# Side-chain swaps in a minibinder against an HTH hxlR-type domain-containing protein

The binder covers a mostly helical surface of its target, an HTH hxlR-type domain-containing protein. Hydrophobic side chains run along this surface among polar and charged ones, and the 70-residue binder lays two helices against them.

Target sequence: MTENECQVGHKQEIMAVHDAMDVLNGKWKVSIISSICYYNKRRFSDILNDVHGISNKMLSKELKELETNKLINRTVLDTQPISVQYQLTEYGLTLKTIINNLAEWGKAHRKVIIGK

Starting binder: SEEEEEIREKIDELLDELPELFEKLFDLFDKFMKAEGEEEEKIEKEIFEVIEMIVSTSSEIFSLFDILNQ

This is the structural model for those sequences.
């Protein structure tokens, strides 16, 4: 095996990190996830109120991207008028958990290295 | 409330930071793919430093929303 094959493998691993980070790319996705996660499920209008400053058009776009990445489920409720509800998938919950755990470990690590 | 307003202001500050951090991150990924040797290693370190900042910012936003909705 050549050096190029090892180097390609490493770059592929880093590009996997790239793909993971791309899932959260943008201003709004973390806040949208936070709104949905706390209540376990939210309607479009609820998220719009929770995430201040986001437009209807932008929220629709962000929710579609999160759904495409399988982080949320979209359910049409049989209500009058008909409403749409969003909920984190089990996969979406794992992402929030990973982010929080890494953040907590990093804070603890800083105390160990830089001083208490 | 006054506490709720302070939390919302903090969330707004953190939200404003995310686009710049992500832009920097993806610029670094582009440079990483073009780099070789020691330059590649230096860019990789920078990538993970920016990732740490995004993770910390994101986790803080999660926490502030939890407080806000209690």
């Amino acid at each position: 095996m050549t050096e190029n094959e090892c180097q390609v493998g490493h770059k592929q691993e880093i590009m996997a990190v790239h793909d993971a980070m791309d899932v959260l790319n943008g201003k709004w996705k973390v806040s949208i996830i936070s709104s949905i996660c706390y209540y376990n499920k939210r309607r479009f209008s609820d998220i719009l109120n929770d995430v201040h400053g986001i437009s209807n058009k932008m929220l629709s776009k962000e929710l579609k991207e999160l759904e495409t990445n399988k982080l949320i489920n979209r359910t049409v409720l049989d209500t009058q008028p008909i409403s749409v509800q969003y909920q984190l998938t089990e996969y979406g919950l794992t992402l929030k958990t990973i982010i929080n755990n890494l953040a907590e470990w990093g804070k603890a690590h800083r105390k160990v290295i830089i001083g208490k | 409330s006054e506490e709720e307003e302070e939390i919302r202001e903090k969330i707004d500050e953190l939200l404003d930071e995310l686009p710049e951090l992500f832009e920097k991150l993806f610029d670094l990924f582009d440079k990483f793919m073009k780099a070789e040797g020691e330059e590649e290693e230096k860019i990789e370190k920078e990538i993970f430093e920016v990732i740490e900042m995004i993770v910390s910012t994101s986790s803080e936003i999660f926490s502030l929303f939890d407080i806000l909705n209690q």

All structures and effects described here come from computation, not from experiment. Each mutant is built on and compared with the parent sequence, meaning the best design so far. Swaps always refer to the binder.

## R8L and E36R

R8, in helix 1, hydrogen-bonds to the backbone of target D50 and rests against H52, while loop residue E36 has no steady partner. Computed binding goes down sharply, leaving no reliable pose. Either swap could be responsible, and neither is kept.

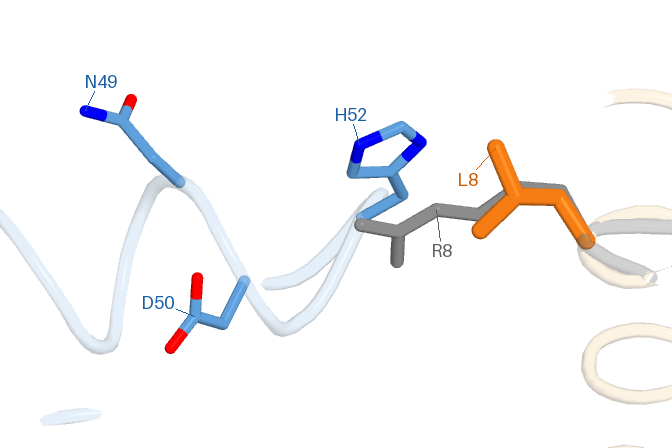
R8L laid onto the parent's pose near target N49, D50 and H52, with the old side chain gray, the new one orange and target residues blue. In every panel, a dashed line is a polar contact in that particular model; the text follows the consensus of the predictions, so the two can differ.

## P19G

P19 sits in helix 1 against target K27. Glycine here is expected to reduce affinity greatly, and the mutant cannot be placed with confidence. Added flexibility may be costly in this particular sequence, but the contacts do not settle it.

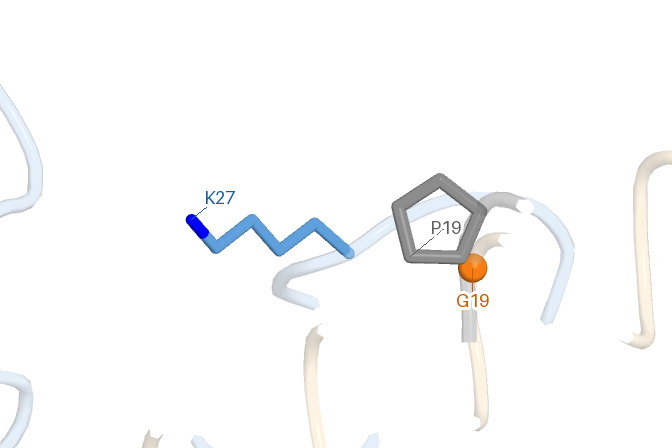
P19G laid onto the parent's pose beside target K27.

## P19E and F62E

P19 touches target K27, while F62 in helix 2 covers target V30, I33, S34, K96 and I99. With both turned to glutamate, computed binding falls steeply and no dependable pose emerges. A charge in that largely hydrophobic patch is a plausible cause, though the swaps are not separated.

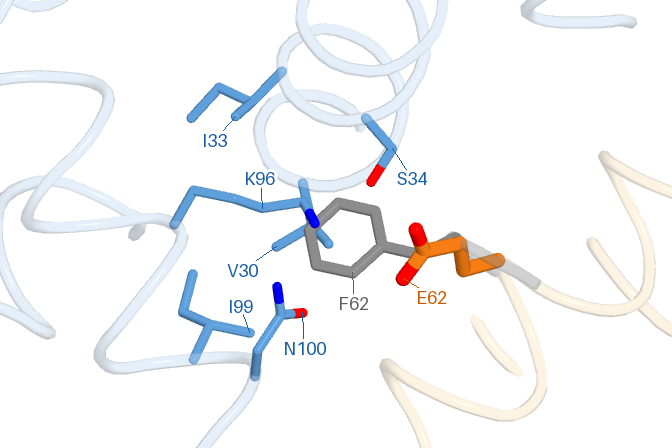
F62E with target V30, I33, S34, K96, I99 and N100.

## F29L

F29, in helix 1, lies against target I14, V17 and H18. Leucine sends computed binding far down, and the binding mode becomes uncertain. Since leucine is also hydrophobic, its shape may be the problem.

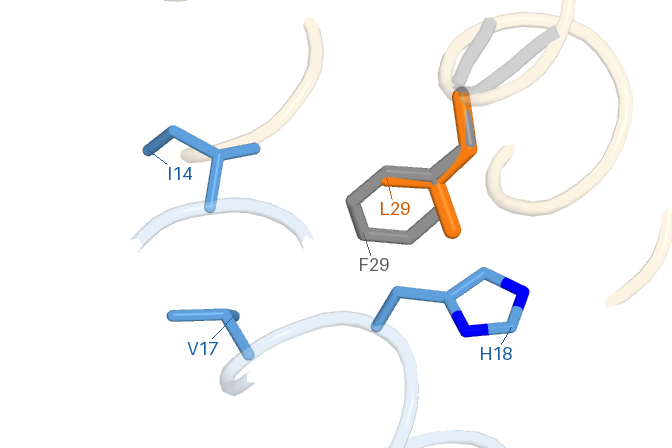
F29L laid onto the parent's pose near target I14, V17 and H18.

## S58A

S58 in helix 2 touches target V30. Computed binding goes up with alanine, so S58A joins the parent sequence. The contact is unchanged, but a methyl group probably suits a valine neighbor better than a hydroxyl does, and alanine also favors helices.

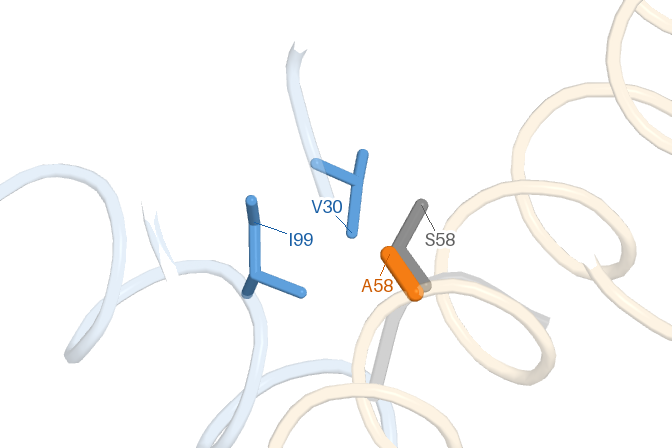
S58A with target V30 and I99.

## F22N, F32V and I51W

In helix 1, F22 contacts target M21, L24 and N25, and F32 contacts target K11 and I14. I51 reaches target M21 from helix 2. Together these swaps are expected to reduce affinity severely, and no convincing pose remains. Losing two rings may leave gaps while tryptophan crowds the methionine, but the blame cannot be divided.

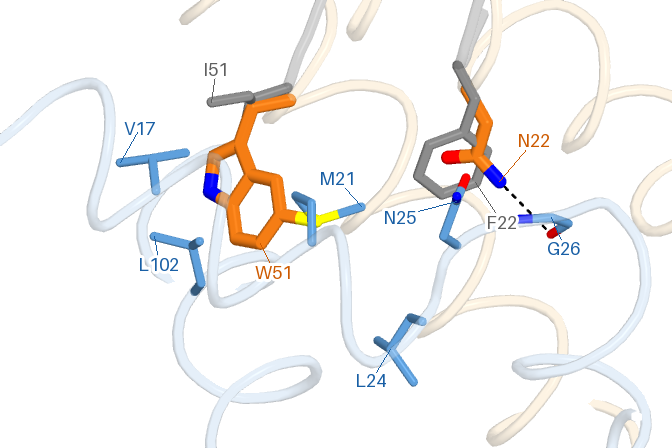
F22N and I51W with target V17, M21, L24, N25, G26 and L102.

## F26T and I51V

F26 in helix 1 spans target H18, M21, D22 and N25, and I51 shares the methionine. Computed binding goes down. T26 only grazes target H18, whereas V51 still reaches target M21. Lost ring coverage seems the likelier cause, despite new contacts from binder L25, F29 and V55.

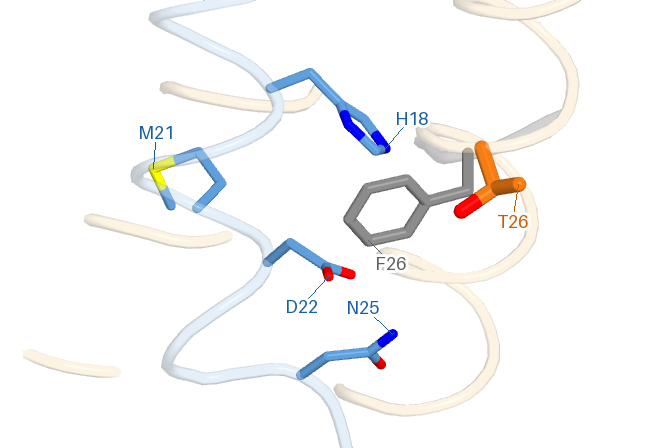
F26T with target H18, M21, D22 and N25.

## L15E and V55I

L15 in helix 1 leans on target K27 and W28, and V55 in helix 2 meets target I99, L102 and A103. This pair is expected to enhance affinity greatly, and both swaps are carried forward.

Both positions keep their partners, and E15 adds a hydrogen bond to target S31. Elsewhere, binder N69 gains contact with target Y38, while binder L18 leaves target V30. Glutamate may suit the lysine and serine around it, and isoleucine may fill more space, but this mutant isolates neither effect.

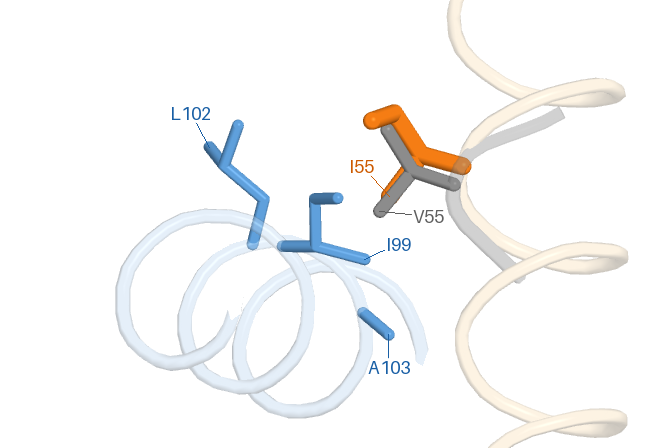
V55I with target I99, L102 and A103.

## F48V and F62Y

F48 in helix 2 covers target I14 and V17, while F62 contacts target V30, S34, K96 and I99. A large drop in computed binding follows. V48 has no stable contact, and Y62 trades target V30 and I99 for N100. Both swaps give up hydrophobic packing, which likely explains the loss.

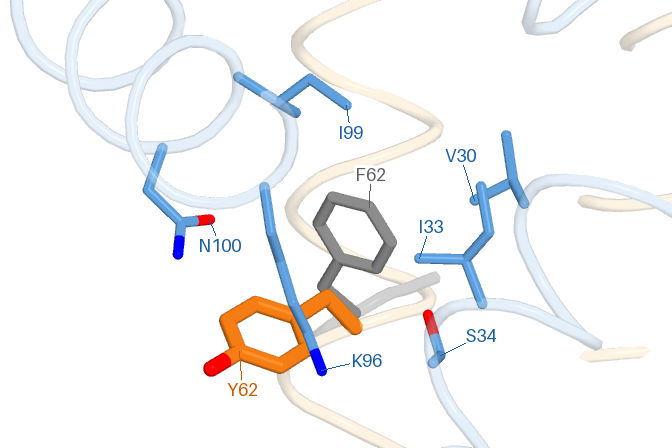
F62Y with target V30, I33, S34, K96, I99 and N100.

## R8V

In the parent sequence, R8 hydrogen-bonds to target H52 and the D50 backbone. Computed binding hardly moves with valine, and R8 stays. V8 still touches target H52, and binder F65 picks up target S35. The arginine's hydrogen bonds appear dispensable.

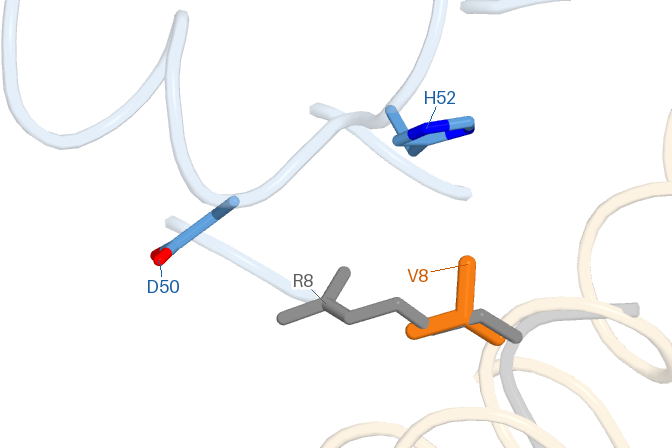
R8V with target D50 and H52.

## F29I

The F29 ring against target I14, V17 and H18 now gives way to isoleucine. Expected affinity is about the same, and the swap is not adopted. I29 keeps target I14 and H18 but loses V17, while binder M33 gains contact with target I14. A ring is evidently not essential, although the contacts do not explain why leucine fares so much worse.

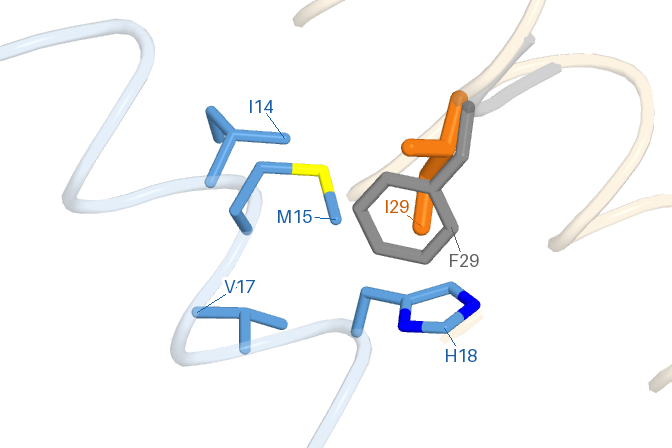
F29I with target I14, M15, V17 and H18.

## F29N and Q70S

The same ring becomes an amide, and terminal Q70, which just brushes target Y38, becomes serine. Computed binding goes down heavily. N29 retains only target H18, binder F22 and L25 lose target M21, and S70 has no lasting contact. A polar group probably cannot stand in for packing against target I14, though Q70S may contribute.

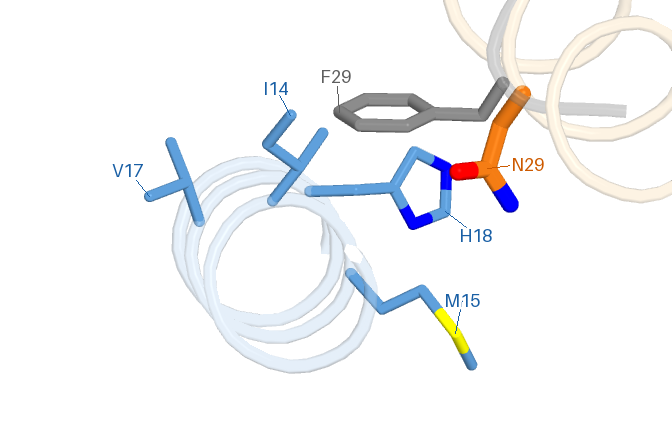
F29N with target I14, M15, V17 and H18.

## E15Q, E23D and I55V

E15 contacts target K27, W28 and S31, E23 in helix 1 has no regular partner, and I55 meets target I99, L102 and A103. Computed binding is essentially unchanged, so the parent sequence stands.

Q15 and V55 preserve these contacts, including the hydrogen bond to target S31. This suggests that the earlier gain owes more to hydrogen bonding at position 15 than to its charge or to extra bulk at 55.

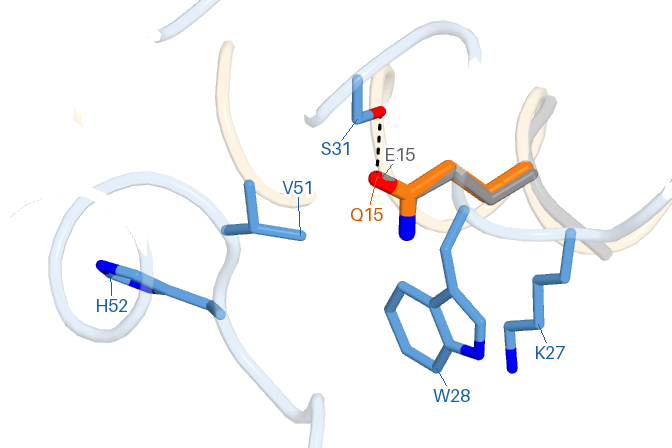
E15Q with target K27, W28, S31, V51 and H52.

## L25V and F62I

L25 in helix 1 touches target M21, and F62 lies over target V30, S34, K96 and I99. The swaps leave expected affinity roughly level and are not kept. V25 loses its contact, while I62 meets target K96, I99 and N100. Binder I61 and F65 gain target S31 and S35, respectively, perhaps offsetting the smaller side chains.

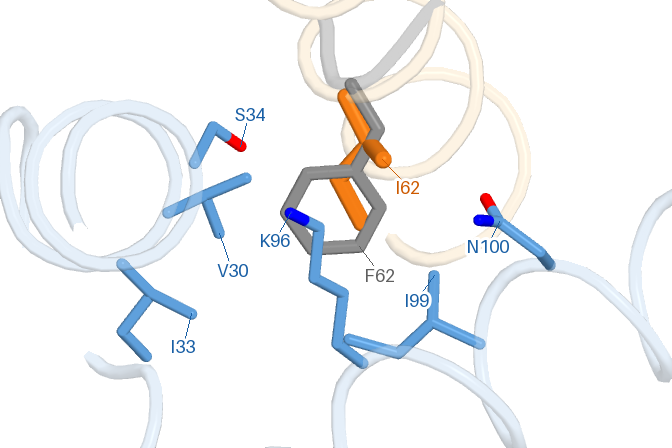
F62I with target V30, I33, S34, K96, I99 and N100.

## P19G, T57S and N69A

P19 rests on target K27. In helix 2, T57 has no steady contact, and N69 packs against and hydrogen-bonds with target Y38 and Y39. The combination is expected to enhance affinity, and all three swaps enter the parent sequence.

A69 still meets both tyrosines without hydrogen bonds, G19 skims target G26 and K27, and S57 stays off the interface. Binder L18, F22 and F65 gain target V30, G26 and S35, respectively, hinting that the helices settle differently. No single swap can be credited. P19G alone is very damaging in the starting binder, so its effect apparently depends on the surrounding sequence.

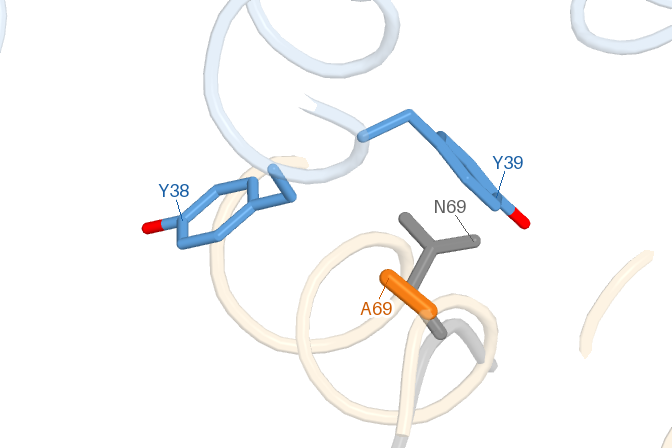
N69A with target Y38 and Y39.

## E17L, F62M and D66S

E17 in helix 1 makes no consistent contact. In helix 2, F62 touches target V30, K96 and I99, and D66 touches target Y38. Computed binding holds about steady, and the parent sequence is retained. M62 keeps target K96 and I99, S66 keeps target Y38, and L17 finds no partner. Methionine seems an adequate hydrophobic substitute.

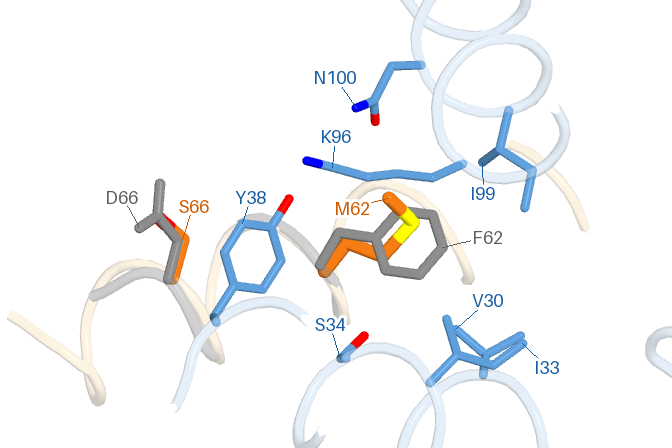
F62M and D66S with target V30, I33, S34, Y38, K96, I99 and N100.

## F29D, F62D and L68F

F29 covers target I14, V17 and H18, F62 covers target V30, K96 and I99, and L68 in helix 2 lightly touches target Y39. Computed binding plunges, with no trustworthy pose. Short, charged side chains on two hydrophobic patches are the likely reason, although the role of L68F is unknown.

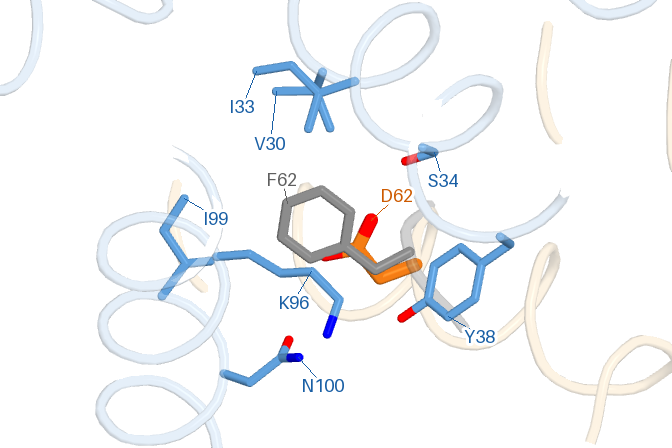
F62D laid onto the parent's pose near target V30, I33, S34, Y38, K96, I99 and N100.

## What this target wants from a binder

The best design carries L15E, P19G, V55I, T57S, S58A and N69A, and its computed binding is far above that of the start.

Final binder: SEEEEEIREKIDELEDELGELFEKLFDLFDKFMKAEGEEEEKIEKEIFEVIEMIISSASEIFSLFDILAQ

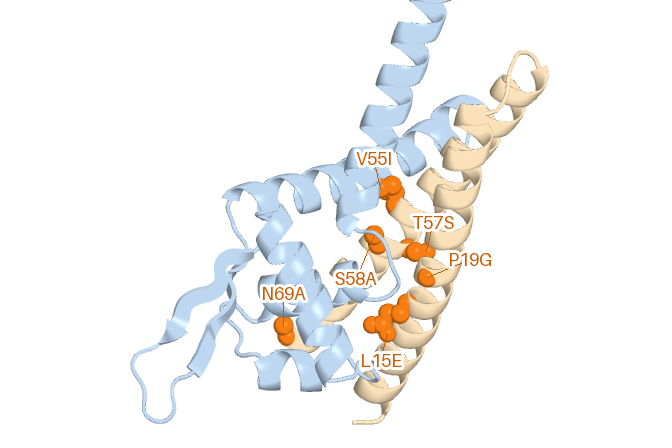
The final complex, with the target pale blue, the binder pale orange and side chains that differ from the start as orange spheres.

The predictions favor a long hydrophobic face. Binder F22, F26 and I51 surround target M21, while binder F29, F32 and F48 gather around target I14. Mutants that shrink the rings at 22, 26, 32 or 48 all lose computed binding, though each carries other swaps too.

Position 29 accepts phenylalanine or isoleucine, but leucine fares badly in the starting binder. Position 62 accepts phenylalanine, isoleucine or methionine, all of which reach target I99, and position 55 takes valine or isoleucine. Alanine is preferred over serine at 58, and position 15 appears best served by glutamate or glutamine hydrogen-bonding to target S31. The hydrogen bonds from positions 8 and 69 look optional.

The clearest thing to avoid is a polar or charged group at 29 or 62. Every mutant with one, including tyrosine at 62, is predicted to bind far more weakly, although none tests that swap alone.